User: How can a binder cover a greasy patch while also satisfying the charges and backbone groups around it? That is the problem on the toxin CcdB, and the starting point is a 65-residue minibinder.

Target: MAHLDVFRNPDATTASVIPYVVDVQSELLADLPTHVVIPLAYPEAIETPILRLNPKVGVGDTALVVLTQDMASVSNRLLRHPVANLSPQRDEILAALDFLFTGF

Starting binder: MKFLRILEFPESGQILRFYKKGDRIYLHIVDPEDTDPYYAPAIEARREGGEIKLLSVLVPKEDLQ

A model of the two together, with the target as the first chain:
């Protein structure tokens, strides 16, 4: 399990709007029983994306919006079989996290 | 407790409260259905090597008062 691995959304009740989550847990803490994840939503599901907070990313050919403000803690048992990794867009994701926590 | 920032997101109704304890920032995701008398789930953030590092934690509710 690696930093910025993408998984299918384990919550079936939201999966039609939020197909994936991205693991933003620090690599040094990857063995802990819970991980911090951020939902990746279809752009049409988002009425008003917030500049800097909600960057667009790609998983395969699918464009998605990072819902940084909706981060959650999930059991690492739910994070199986990563389907992608967002390291090429690491800077955008880290900037969104900085903006959420500091407002800059 | 004095919160550094409180963010409200009208679309979801979500309320995020940020506070500092020591050299770390905590994000409390307000959950009106949380009945635990002592602890609440939160996300701890610290900066190490210029990079923000996140951890899922439980924080004492007395820190949230």
């Amino acid at each position: 399990m690696a930093h910025l691995d993408v998984f299918r959304n384990p919550d079936a009740t939201t999966a039609s709007v939020i197909p994936y989550v991205v693991d933003v847990q620090s690599e040094l803490l990857a063995d802990l029983p819970t991980h911090v994840v951020i939902p990746l939503a279809y752009p049409e599901a988002i009425e008003t994306p917030i500049l800097r907070l909600n960057p667009k990313v790609g998983v395969g050919d699918t464009a998605l919006v990072v819902l940084t403000q909706d981060m959650a803690s999930v059991s690492n048992r739910l994070l199986r079989h990563p389907v992608a990794n967002l390291s090429p867009q690491r800077d955008e994701i880290l900037a969104a996290l900085d903006f959420l926590f500091t407002g800059f | 407790m004095k919160f550094l920032r409180i963010l409200e997101f009208p679309e979801s109704g979500q309320i995020l409260r940020f506070y500092k304890k020591g050299d770390r920032i905590y994000l409390h995701i307000v959950d009106p259905e949380d009945t635990d008398p002592y602890y609440a789930p939160a996300i701890e953030a610290r900066r190490e090597g210029g990079e923000i590092k996140l951890l899922s934690v439980l924080v004492p509710k007395e820190d949230l008062q």

Reply: It needs close nonpolar packing with polar partners at the edges. Here the binder's strands lay F18, L27, I43, A45, I52 and L54 over a patch formed by target V36, M71, L97, L100 and F101, while binder R47 and E51 make salt bridges to target D98 and R90. All structures and binding changes here are computed, not measured. Each variant is built on the best design so far, the baseline, and compared with it.

User: What does F9->P/Q14->N/E51->D do?

Reply: Predicted affinity decreases. In the baseline, binder F9 rests against target I50, L53 and Q69, Q14 grazes target Q69 and D70, and E51 pairs with target R90. Proline may disrupt the strand and aspartate may fall short, but the variant has no reliable pose and the swaps cannot be separated.

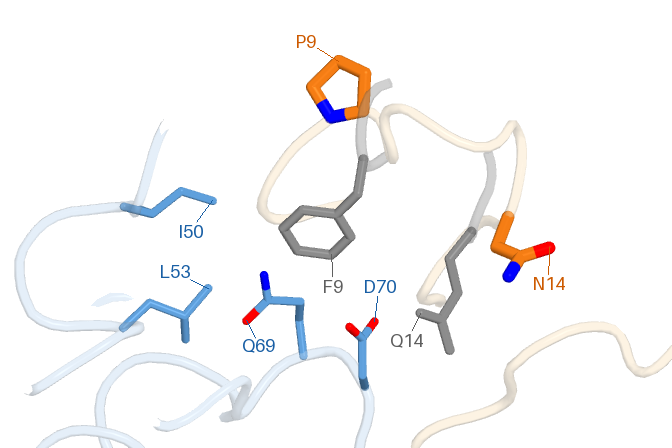
F9->P and Q14->N are overlaid on the baseline pose, with old side chains gray, new ones orange, and target I50, L53, Q69 and D70 blue. Throughout, dashed lines are the polar contacts of just the one model drawn; the text goes by what most predictions agree on, which may be fewer bonds.

User: And R5->F/I25->M/A45->W?

Reply: Computed binding goes down. Binder R5 hydrogen-bonds to the backbone of target F99 and L100, which phenylalanine's side chain cannot do. Binder A45 touches target F101 and I25 skims it, so crowding is also possible, though the new arrangement is uncertain.

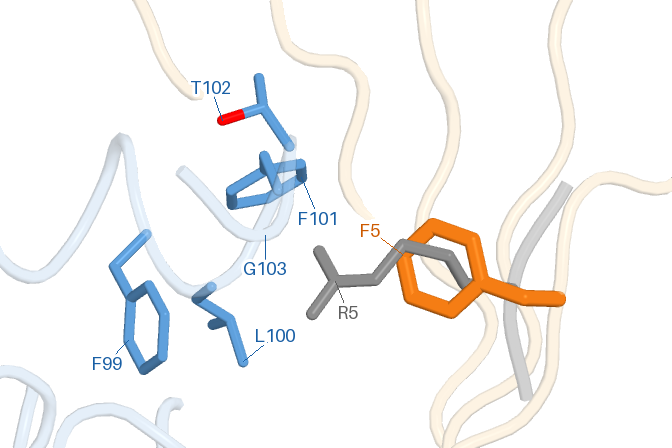
R5->F is overlaid on the baseline pose near target F99, L100 and F101.

User: What about I43->L?

Reply: It lowers predicted affinity. Binder I43 sits against target V36 and M71, and the leucine variant cannot be placed confidently. Isoleucine's branching next to the backbone may suit this strand better.

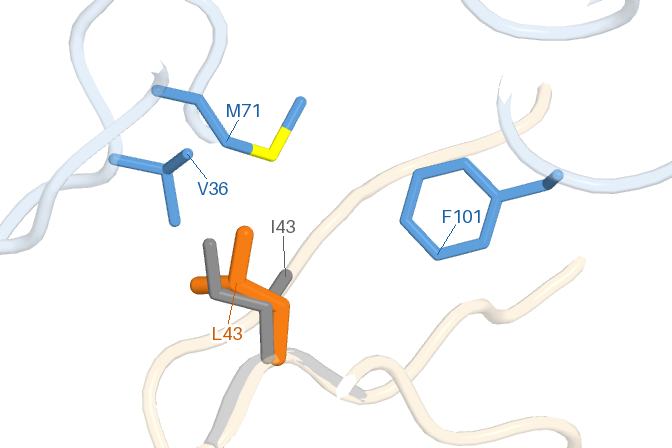
I43->L appears on the baseline pose with target V36, M71 and F101.

User: How does R5->S fare?

Reply: Predicted affinity decreases. No dependable pose emerges, but serine is probably too short to reach the target backbone at F99 and L100 as arginine does.

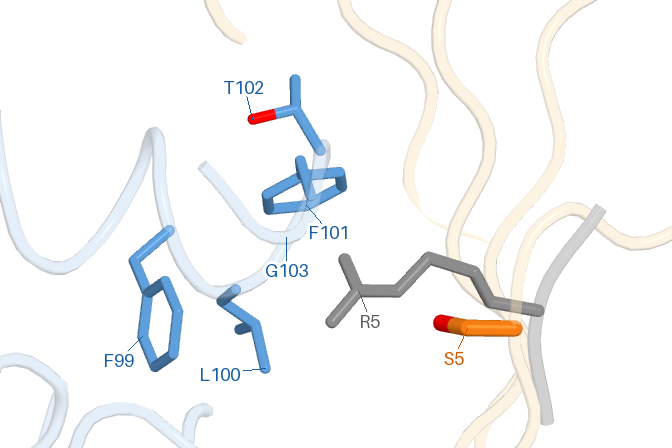
R5->S is set on the baseline pose beside target F99 and L100.

User: What happens with E11->L/L16->F/E51->Y?

Reply: Computed binding drops. The swaps remove a like charge near target E47, enlarge a side chain touching target Q69, and give up the salt bridge to target R90. With the new contacts unresolved, no single swap can be blamed.

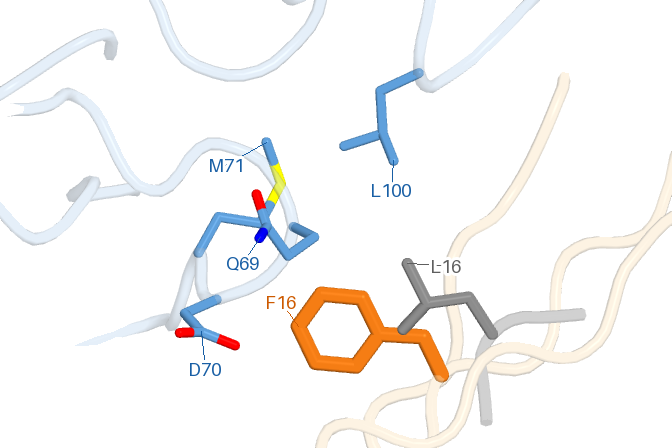
L16->F is shown with target Q69, D70, M71 and L100.

User: And L27->A?

Reply: Predicted affinity increases greatly, making this the baseline. Binder L27 touches target M71 and F101, whereas alanine keeps only F101. Binder Q14 gains a hydrogen bond to the target M71 backbone, I43 reaches target F101, and L16 shifts from target Q69 to L100. Removing leucine may let the neighbors settle against the target.

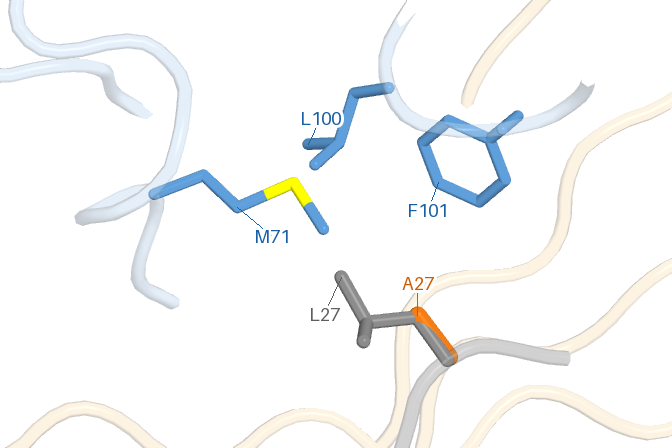
L27->A is shown beside target M71, L100 and F101.

User: What does L7->F do?

Reply: Computed binding goes down sharply. Binder L7 only brushes target L100. A rigid ring may not fit there, but without a trustworthy pose that remains a guess.

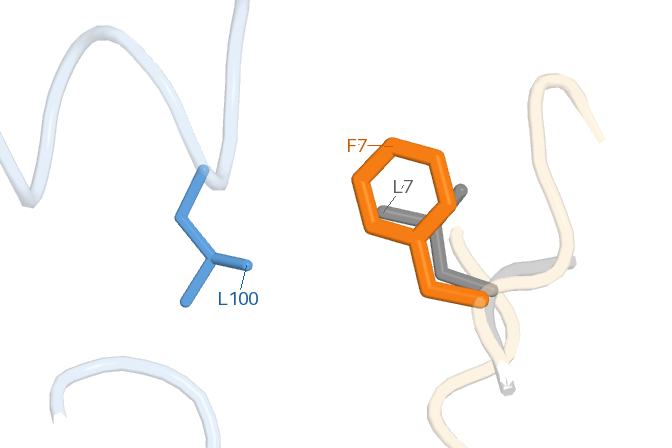
L7->F is drawn with target L100.

User: What about I52->W?

Reply: Computed binding goes up, and the swap is kept. Binder I52 lies against target L97, D98 and F101. Tryptophan retains these, reaches target T102 and hydrogen-bonds to D98, so its broad ring and NH plausibly suit this partly polar helix. Elsewhere, binder E11 and G50 gain hydrogen bonds to target T48 and R90, although binder A27 and I43 lose touch with target F101.

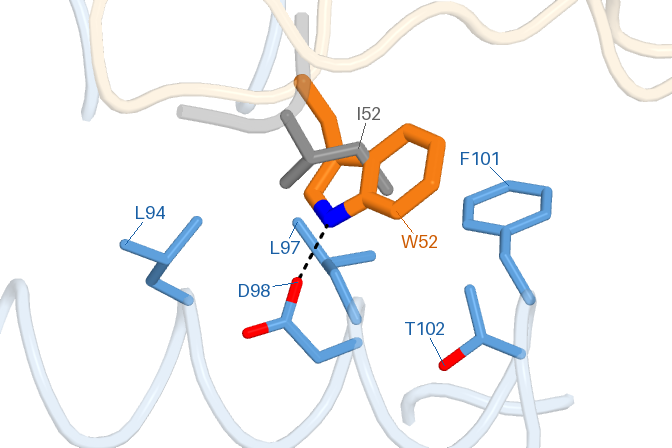
I52->W appears among target L97, D98, F101 and T102.

User: And L55->R?

Reply: Predicted affinity is essentially unchanged, so the baseline stays. Either side chain leans on target L32, suggesting that arginine's hydrocarbon stem can stand in for leucine.

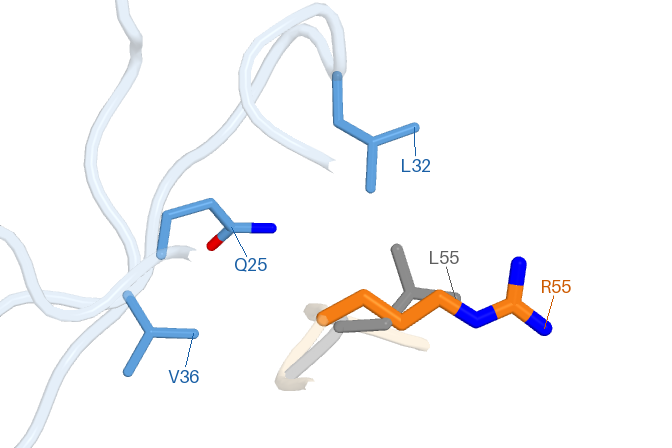
L55->R is shown with target Q25, L32 and V36.

User: How does I43->V fare?

Reply: Computed binding holds steady, and the swap is not kept. Valine preserves the contacts with target V36 and M71, while binder L54 picks up target L97. Valine branches like isoleucine, which fits the shape preference suggested by leucine on an earlier baseline.

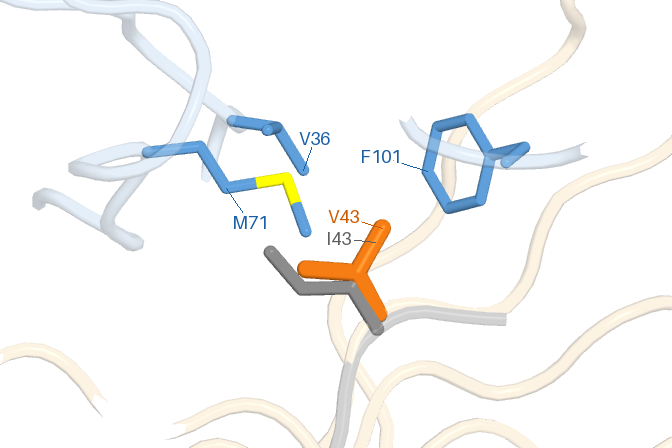
I43->V is drawn beside target V36, M71 and F101.

User: What happens with Q14->R/W52->L/L55->R?

Reply: Predicted affinity increases, and all three swaps enter the baseline. Binder Q14 hydrogen-bonds to the target Q69 backbone, while R14 also bonds to the backbone of target M71 and lies along D70. Binder L52 still touches target D98 and F101 but lacks tryptophan's hydrogen bond, and R55 stays on target L32. Binder A27 and I43 regain target F101, and E51 pairs again with target R90. R14 is a plausible contributor, but the gain belongs to the combination.

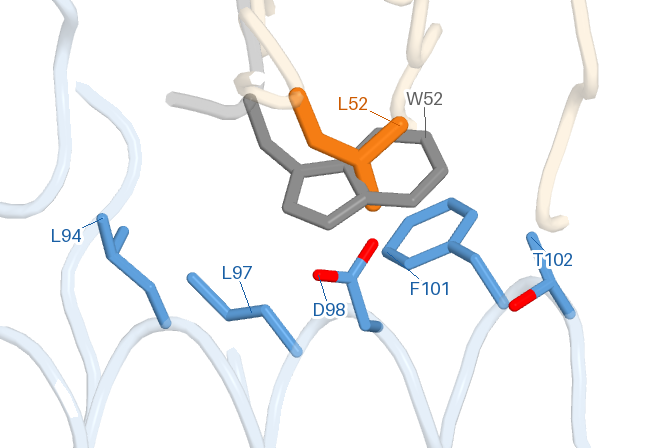
W52->L is shown with target L97, D98, F101 and T102.

User: And R14->L?

Reply: Predicted affinity decreases steeply. Leucine contacts target Q69 and D70, but the hydrogen bonds to the target backbone at Q69 and M71 vanish, as does the one from binder S12 to target D70. This loop appears to need hydrogen-bond donors more than nonpolar cover.

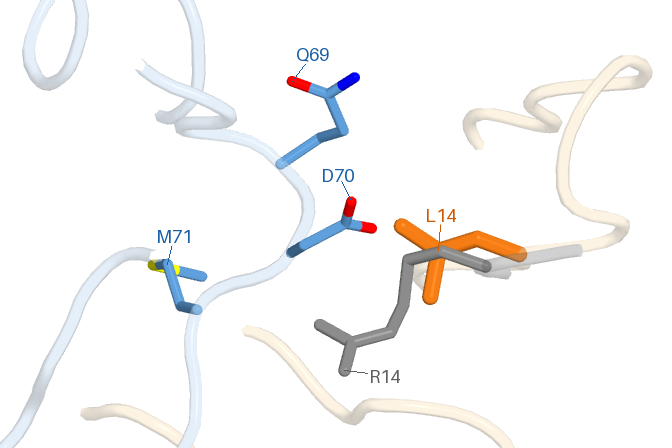
R14->L appears next to target Q69, D70 and M71.

User: What does P41->Q do?

Reply: Computed binding is about the same, so proline stays. Binder P41 has no consistent target contact, and glutamine merely grazes target S73, suggesting a peripheral position.

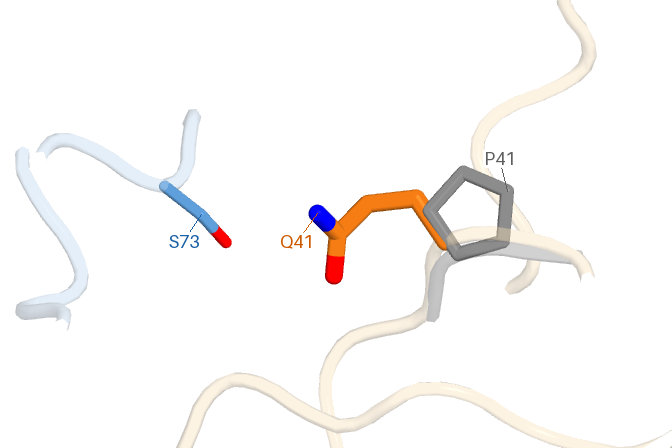
P41->Q is drawn with target S73.

User: What about E11->A?

Reply: There is little change in predicted affinity, and the baseline stands. Binder E11, in a loop, hydrogen-bonds to the backbone of target E47 and T48 but sits near E47's negative charge. Alanine removes both the bonds and the repulsion, which may cancel out.

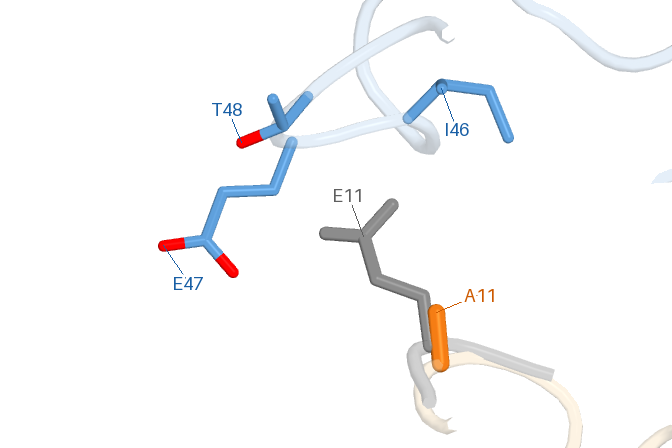
E11->A is shown near target I46, E47 and T48.

User: How does R5->Q/I43->W/L52->T fare?

Reply: Computed binding goes down by a wide margin. All three binder positions contact target F101 in the baseline, R5 by a hydrogen bond to its backbone and the others by packing. Tryptophan might also crowd target V36 and M71, but the pose is uncertain and the effects are entangled.

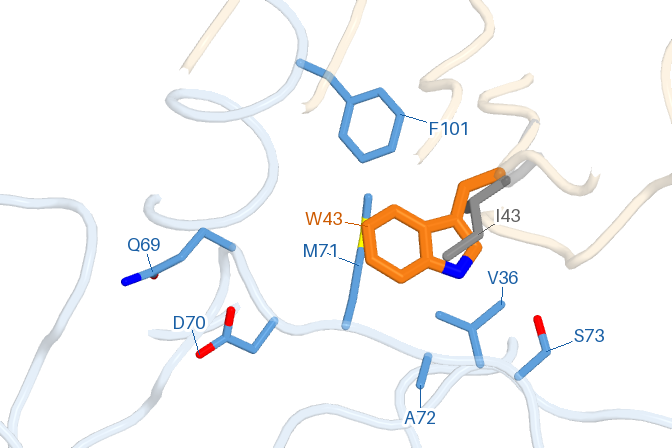
I43->W is overlaid on the baseline pose among target V36, M71, S73 and F101.

User: And I25->L?

Reply: Predicted affinity decreases. Both side chains touch target F101, and binder R5 even gains a hydrogen bond to the target L100 backbone, so the contacts do not explain the loss.

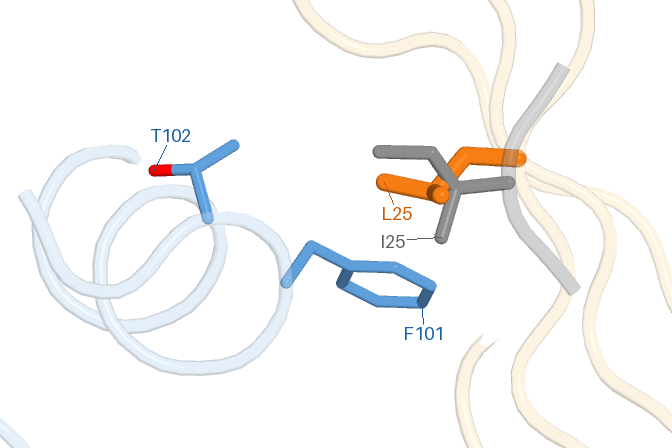
I25->L is drawn beside target F101 and T102.

User: What does A27->Q do?

Reply: Computed binding stays level, and alanine remains. Glutamine adds target M71 to the existing F101 contact, while binder L16 loses target L100 and I43 loses target F101. Size alone therefore seems not to explain the earlier gain from removing leucine, whose branched shape may have been the obstacle.

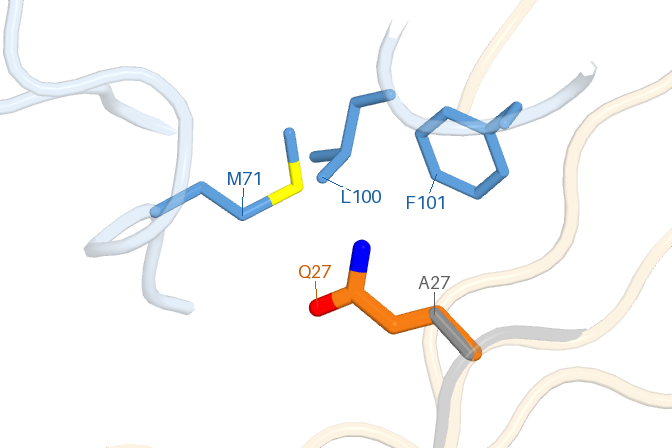
A27->Q appears with target M71, L100 and F101.

User: Which design comes out best, and what does this target want?

Reply: The best carries Q14->R/L27->A/I52->L/L55->R relative to the start, with far higher predicted affinity and a confidently modelled interface.

Final binder: MKFLRILEFPESGRILRFYKKGDRIYAHIVDPEDTDPYYAPAIEARREGGELKLRSVLVPKEDLQ

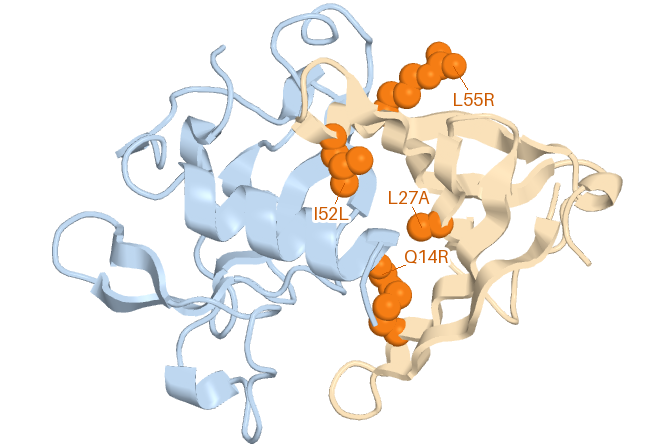
The final complex shows the target in pale blue and the binder in pale orange, with side chains that differ from the start as orange spheres.

The predictions favor a fitted nonpolar surface around target F101, formed by binder F18, I25, A27, I43, A45, L52 and L54, with F9 covering target I50 and L53. Shape seems to count. In the binder, alanine beats leucine at 27, where glutamine is also tolerated, and isoleucine beats leucine at 25 and 43, with valine acceptable at 43. At 52, tryptophan improves on isoleucine, and leucine serves in the best combination.

Around that core, they favor long hydrogen-bond donors for the target backbone: binder R14 for the loop from Q69 to M71, and binder R5 for the helix end near F101. Binder R47 and E51 complement target D98 and R90, though neither is tested alone, while binder positions 11, 41 and 55 tolerate the single swaps tried. The predictions argue against replacing the arginines at 5 and 14 with short or nonpolar side chains, putting phenylalanine at 7, or treating leucine and isoleucine as interchangeable.